Engineer: A phenylalanine juts from a helix of the bacterial crossover junction endodeoxyribonuclease RuvC, beside a pair of methionines. That patch is part of the site for a 63-residue minibinder with two helices.

The RuvC target: MNTVTVIGIDPGSRVTGWGVVRERSGVLELVACGDIRAGTGDFPERLAGIYHELCGVLDRWKPEEAAVEQVFTSKNVSSALKLGQARGVAIAACASRALRINGYAPTLVKKSLVGNGRADKSQVAFMVGQMLGYSTDNWAPDTTDALGMAICHLTLRRYRHLQEQHERVRPAVRRGA

The starting binder: MLIELIKKFLESIKKFLEFNIELFKKSGKPPDYDDIIDFLIALYLFVDRALKRFIRDYKEKKQ

In silico complex, binder last:
């Protein structure tokens, strides 16, 4: 039967959230989740720690695809660069293992889970729990955000698959971008 | 129990709808066509997932 395992990643220079979700015949299963706390060391050592721990997660649960949060906004150049570097480390860990990688903006995650891009984090967390069959009360926000990313990916993956079936039936269809 | 599973199914759909009602109220403006379509697509996909979970849970409890 069709089974796909996706890791969602919420990159951060101090805390990186991750969540591994499997879909089997349309049913979502929580495989594992957690966060990576980079500690108080110098920035290069924090990046190395994130990379090492994320590689361990990838090697252990072997997801096939990755959903990584897109850098949405920047308060200042320094913060944006550090977040981008943390994101780059996460992407490198996934790409070196040939995972298919997609980026998702926070508004798209909220829209896919709640139906509205202006949803707040508590509404998203509640929907994550409903879809996985767990209470999210004890999970760190970064972990819940990463799980939301994975679920968003799986939801859009199904929607994209349905669209491809439509386009296959209509032979004069333009290619998607 | 079947009744408990039905309650969980309906409660999840109820919460999805409640969140959207609150968000439309907060916006202070009527939803446009794209907002409605986005909502309906999300609702369809959510209900489909909730139903598939219900069916799996029912089969597992029954055994």
């Amino acid at each position: 039967m069709n089974t796909v395992t996706v890791i969602g990643i919420d990159p951060g220079s101090r805390v990186t959230g991750w969540g591994v979700v499997r879909e089997r015949s349309g049913v979502l299963e929580l495989v594992a989740c957690g966060d990576i706390r980079a500690g108080t060391g110098d920035f290069p050592e924090r990046l190395a720690g994130i990379y090492h721990e994320l590689c361990g997660v990838l090697d252990r649960w072997k997801p096939e695809e990755a959903a990584v949060e897109q850098v949405f906004t920047s308060k200042n150049v320094s913060s944006a660069l550090k977040l981008g570097q943390a994101r780059g480390v996460a992407i490198a860990a996934c790409a070196s293992r040939a995972l298919r990688i997609n980026g998702y903006a926070p508004t798209l995650v909220k829209k896919s889970l709640v139906g509205n891009g202006r949803a707040d984090k508590s509404q998203v967390a509640f929907m994550v729990g409903q879809m996985l069959g767990y209470s999210t009360d004890n999970w760190a926000p970064d972990t819940t955000d990463a799980l939301g990313m994975a679920i968003c990916h799986l939801t859009l993956r199904r929607y994209r698959h349905l669209q491809e079936q439509h386009e296959r039936v209509r032979p004069a269809v333009r290619r998607g971008a | 129990m079947l009744i408990e599973l039905i309650k969980k199914f309906l409660e999840s759909i109820k919460k999805f709808l409640e969140f959207n009602i609150e968000l439309f109220k907060k916006s202070g403006k009527p939803p446009d066509y794209d907002d409605i379509i986005d909502f309906l697509i999300a609702l369809y996909l959510f209900v489909d997932r909730a139903l598939k979970r219900f069916i799996r849970d029912y089969k597992e409890k029954k055994q």

Analyst: The structures and every shift in binding are computed, with no measurement to confirm them. The phenylalanine is target F126, which faces the binder's first helix. The second helix runs past target M131, T155 and Y159. Each step edits the parent, meaning the best binder so far.

Engineer: True or false: S12F with F19S strengthens binding to the target.

Analyst: False; predicted binding gets weaker. In the first helix, binder S12 only grazes target Q130, but F19 lies against target V114, Q123, F126 and M127. Serine probably leaves that largely greasy patch uncovered, though the variant has no reliable placement and either edit could contribute.

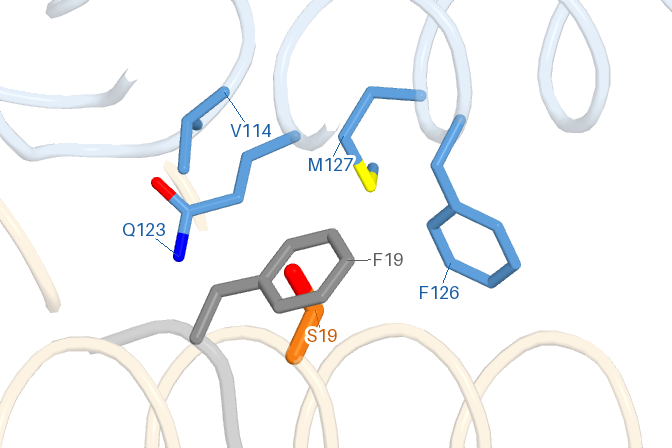
F19S beside target V114, Q123, F126 and M127, with the old side chain gray, the new one orange and target residues blue. In every panel, a dashed line is a polar contact in that particular model; the discussion ignores those that don't recur across predictions.

Engineer: In what direction, if any, would K26F with D48N move binding?

Analyst: Sharply downward, by prediction. Binder K26 has no lasting contact, while D48, in the second helix, forms a salt bridge with target R158. Asparagine lacks the charge for that, a plausible cost, but the variant's position is too uncertain to separate the edits.

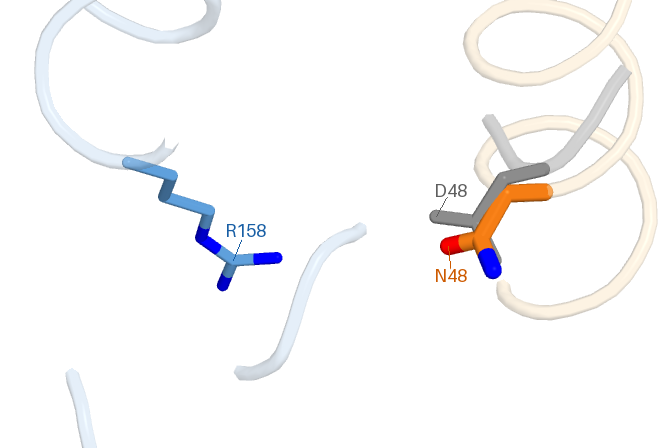
D48N beside target R158.

Engineer: Could S12I alone give the binder a tighter hold?

Analyst: No, the modelled hold stays similar. Isoleucine brushes target Q130 just as serine does, so the added hydrocarbon apparently finds little to bury. The parent stays.

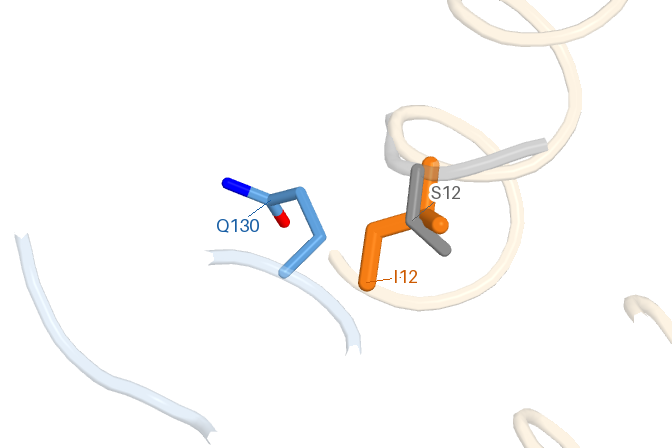
S12I beside target Q130.

Engineer: True or false: R49Y strengthens binding.

Analyst: True, predicted binding improves. Binder R49, in the second helix, has a salt bridge to target E23 and hydrogen bonds to target T155 and the backbone of G26 and L154, but sits near the like charge of target R158. Tyrosine hydrogen-bonds to E23 and rests against target G26, L28, M131 and T155. Its neutral ring likely suits those surfaces while relieving repulsion. R49Y is carried forward.

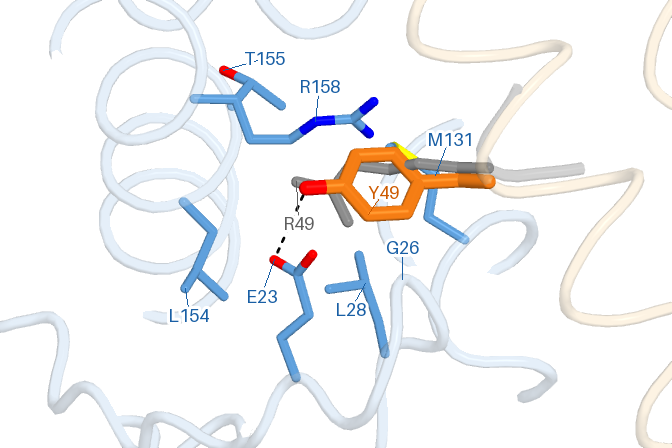
R49Y among target E23, G26, L28, M131, L154, T155 and R158.

Engineer: Which way, if any, would L23E with I41A move binding?

Analyst: Far downward in the prediction. Binder L23 covers target N116, A119 and Q123, and I41, on the other helix, leans on target Y159. One edit puts a charge in place of a nonpolar contact and the other shortens a side chain. Either could hurt, and no trustworthy complex emerges to say which.

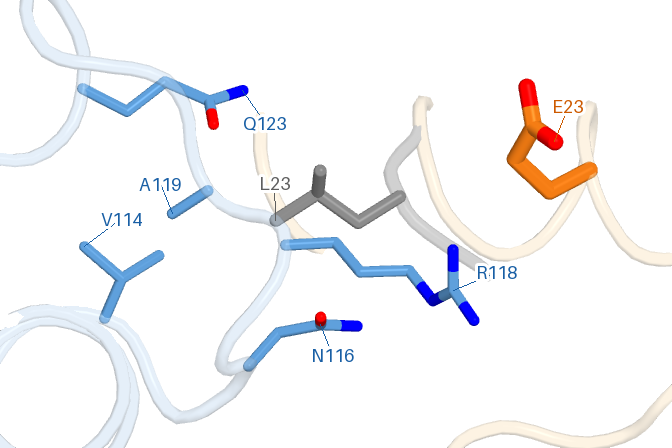
L23E, laid onto the parent's pose, near target V114, N116, R118, A119 and Q123.

Engineer: Could S12I with K62Q tighten the hold?

Analyst: No, the expected hold is about the same. Binder I12 now sits more fully against target Q130, while position 62, near the binder's tail, stays out of contact. Binder R53 also loses its contacts with target L132. Neither edit is kept.

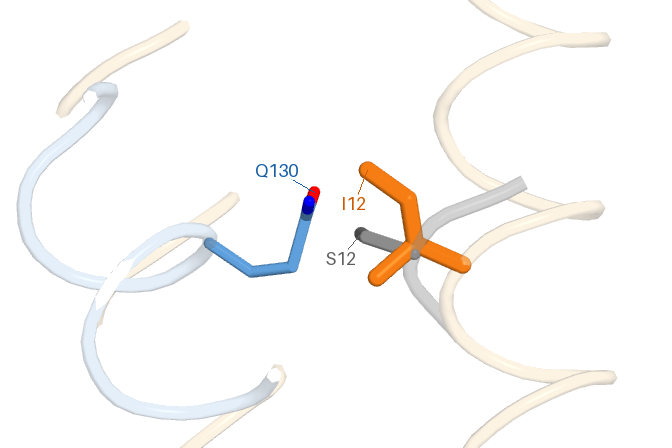
S12I next to target Q130.

Engineer: True or false: F16W with F19Y strengthens binding.

Analyst: False; computed binding gets much weaker. Both binder phenylalanines press against target V114 and M127. Tryptophan adds bulk and tyrosine a hydroxyl that is costly to bury, so crowding or misplaced polarity may be responsible. The variant finds no dependable position, leaving both edits suspect.

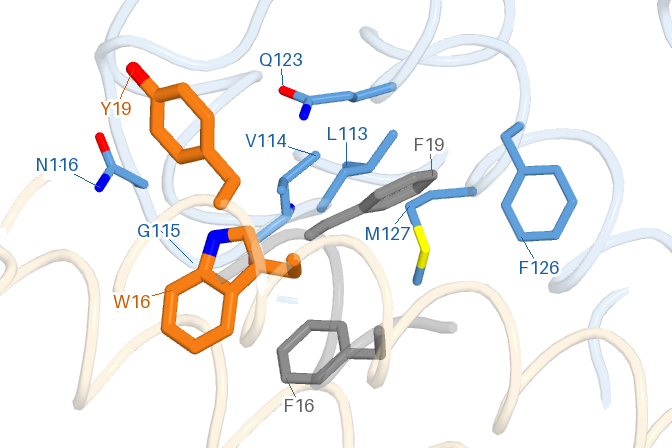
F16W and F19Y, laid onto the parent's pose, near target V114, G115, Q123, F126 and M127.

Engineer: In what direction, if any, would L45F move binding?

Analyst: Upward, as modelled. Binder L45 reaches only target T155, whereas phenylalanine also meets target R158, Y159 and L162. The broader ring seems to cover a helix face that leucine leaves open. A helical turn away, binder Y49 trades its contacts with target E23 and G26 for hydrogen bonds to T155. L45F joins the parent.

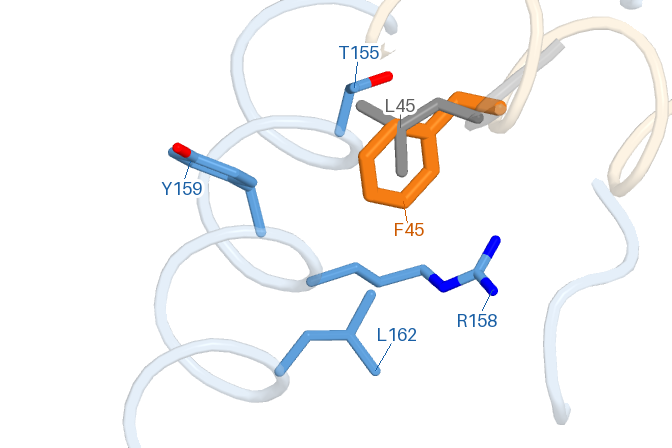
L45F beside target T155, R158, Y159 and L162.

Engineer: Could A42T with Y49H give a tighter hold?

Analyst: No, the predicted hold is far looser, with no settled placement. Binder A42 skims target K111, S112, V114 and G115, where a branched threonine may not fit. Histidine is shorter and more polar than Y49, so it may not preserve the fit against target L28 and M131 or the bonds to T155.

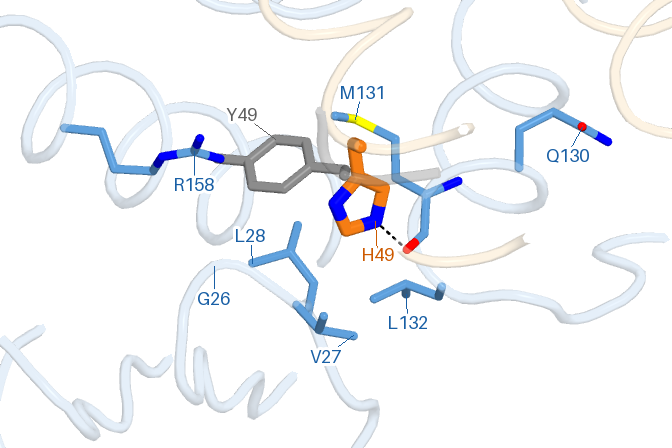
Y49H near target G26, V27, L28, M131 and R158.

Engineer: True or false: R53E strengthens binding.

Analyst: False; predicted binding falls steeply. Binder R53, late in the second helix, hydrogen-bonds to the backbone of target Q130 and M131 and lies along L132 and G133. Arginine can donate to backbone carbonyls, while glutamate is shorter and cannot. That likely explains why this single edit leaves the binder without a convincing position.

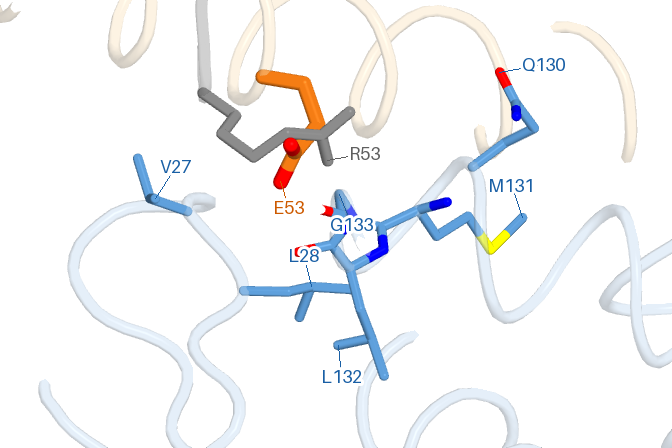
R53E, laid onto the parent's pose, near target L28, Q130, M131, L132 and G133.

Engineer: Where, if anywhere, would N20A with F46Y move binding?

Analyst: Downward, by prediction. Alanine gives up the hydrogen bond from binder N20 to the backbone of target V114. Binder Y46 keeps phenylalanine's contacts with target M127, Q130 and M131, but brings a hydroxyl near the methionines. Binder F45 also slips off target L162. The lost bond is a reasonable suspect, though the edits are not separated.

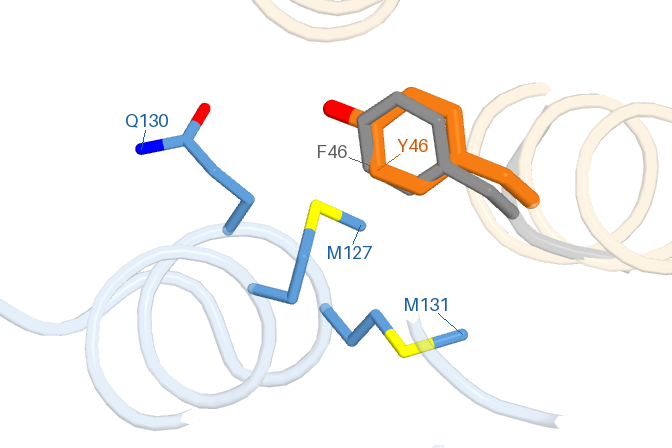
F46Y beside target M127, Q130 and M131.

Engineer: Could F19I with I37K tighten the hold?

Analyst: Yes, the computed hold is tighter. Binder I19 stays against target Q123 and F126 but gives up V114 and M127. In the second helix, K37 just reaches target Y159, where isoleucine makes no lasting contact. These changes do not explain the gain, and neither edit can claim it alone. Both are carried forward.

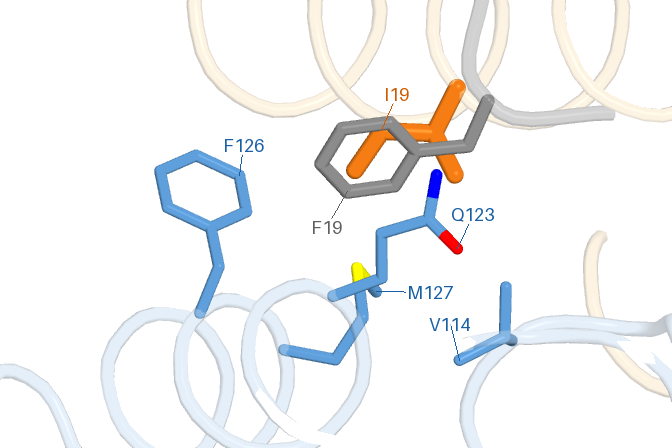
F19I beside target V114, Q123, F126 and M127.

Engineer: True or false: S27N with A42K strengthens binding.

Analyst: False; modelled binding gets far weaker, and the binder's placement is uncertain. Binder S27 only brushes target R118. Lysine at 42 would put a long, positive side chain near target K111, where alanine sits close to the surface. Crowding would fit the threonine variant too, but both come with a second edit.

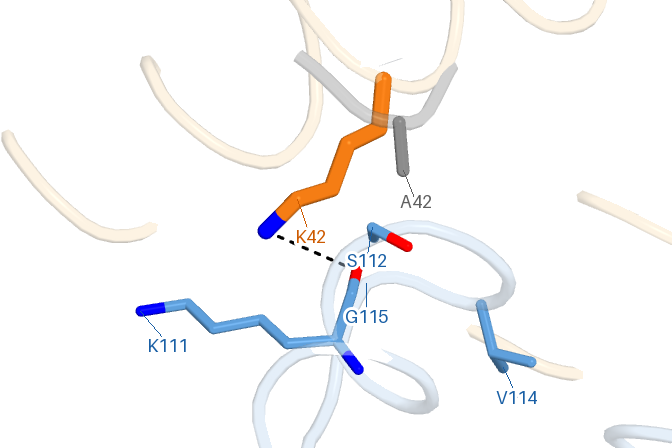
A42K near target K111, S112, V114 and G115.

Engineer: In what direction, if any, would I19F with F45D move binding?

Analyst: Steeply downward, as predicted. The restored binder F19 touches the same target residues as isoleucine. Binder D45 gains a salt bridge to target R158 and a hydrogen bond to Y159, but loses L162, and binder I41 comes off Y159. The polar bonds probably fail to repay the loss of the ring and the cost of stripping water from aspartate, though I19F may contribute.

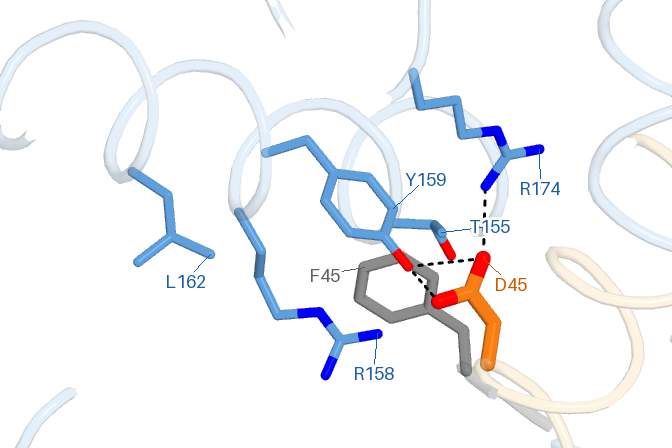
F45D among target T155, R158, Y159, L162 and R174.

Engineer: Could I13V with A50V give a tighter hold?

Analyst: Yes, a tighter hold is predicted. Binder position 13 makes no lasting target contact either way, while V50 reaches target Q130, which alanine does not. Binder S12 gains a hydrogen bond to Q130 and I19 meets target M127, although binder D38 loses its salt bridge to target K111. The helices may be settling differently, so the credit belongs to the pair, and both enter the parent.

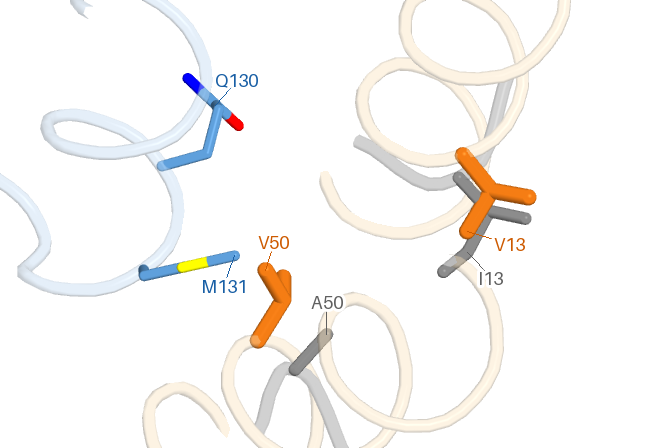
A50V and I13V, with target Q130 and M131.

Engineer: True or false: N20D with I41M strengthens binding.

Analyst: False; expected binding is much weaker, with no credible arrangement of the complex. Aspartate lacks the amide donor that binder N20 can offer the backbone of target V114. Flexible methionine may also sit less well than isoleucine against target Y159. Either could account for the drop.

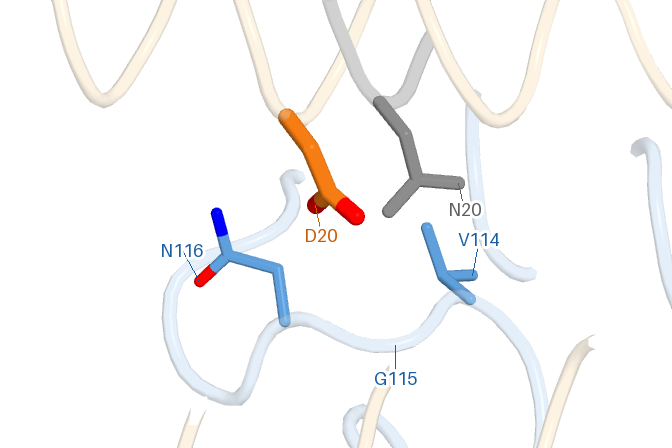
N20D near target V114, G115 and N116.

Engineer: Which way, if any, would I19Q move binding?

Analyst: Downward in the model. Binder I19 touches target Q123, F126 and M127, but glutamine keeps only Q123. As a lone edit, it suggests that the ring and the methionine favor a nonpolar neighbor, consistent with the serine and tyrosine variants.

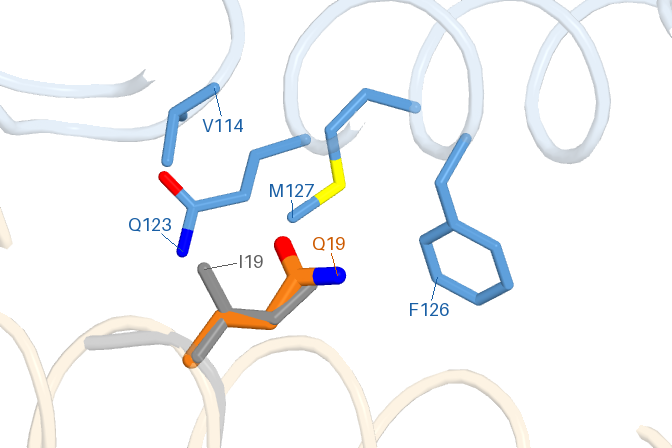
I19Q beside target V114, Q123, F126 and M127.

Engineer: Could K26E tighten the hold?

Analyst: No, the predicted hold stays similar. Neither side chain at this spot in the binder's first helix keeps a target contact, so reversing the charge appears to matter little. The parent stands.

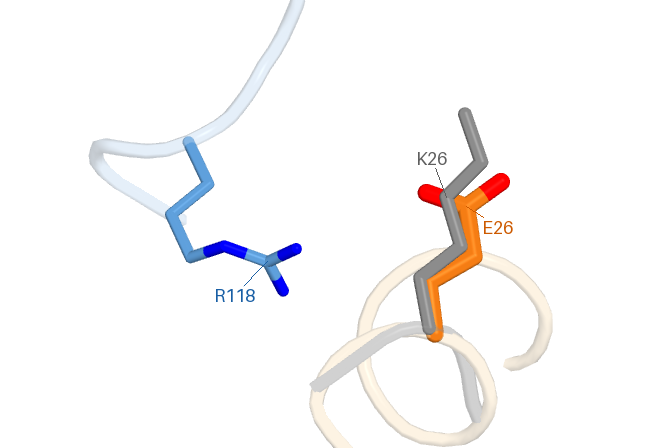
K26E with target R118.

Engineer: Which design comes out best overall?

Analyst: The one carrying I13V, F19I, I37K, L45F, R49Y and A50V. Its predicted binding is far better than the start's, and its interface is modelled with confidence.

Its sequence: MLIELIKKFLESVKKFLEINIELFKKSGKPPDYDDIKDFLIALYFFVDYVLKRFIRDYKEKKQ

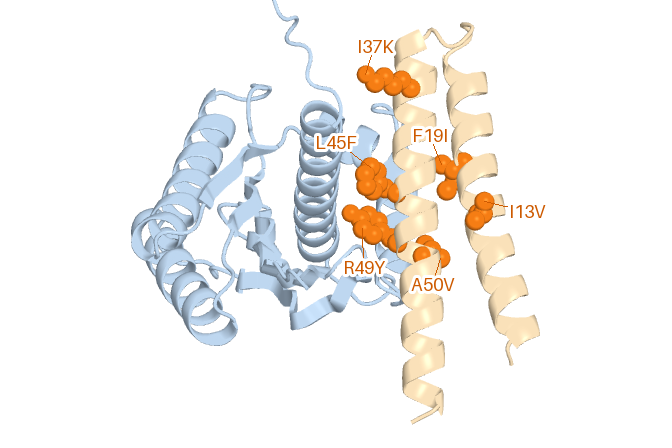
The whole final complex, with the target pale blue, the binder pale orange and side chains that differ from the start as orange spheres.

Engineer: So what does this target want from a binder?

Analyst: The predictions favor nonpolar cover, edged with polar bonds. The clearest evidence supports binder phenylalanine at 45 against target T155, R158 and Y159, tyrosine at 49 against target L28, M131 and T155, arginine at 53 to reach the backbone around target Q130, and a hydrophobic residue such as isoleucine at 19 against target F126 and M127.

With less certainty, since they change only in pairs, the predictions favor binder F16, L23, I41, F46 and V50 for packing, a small residue at 42, N20 for its backbone bond and D48 for its salt bridge. Binder position 12 tolerates isoleucine, and 26 takes either charge. They argue against polar side chains at 19, acids at 53 and probably 45, and extra bulk at 16 or 42.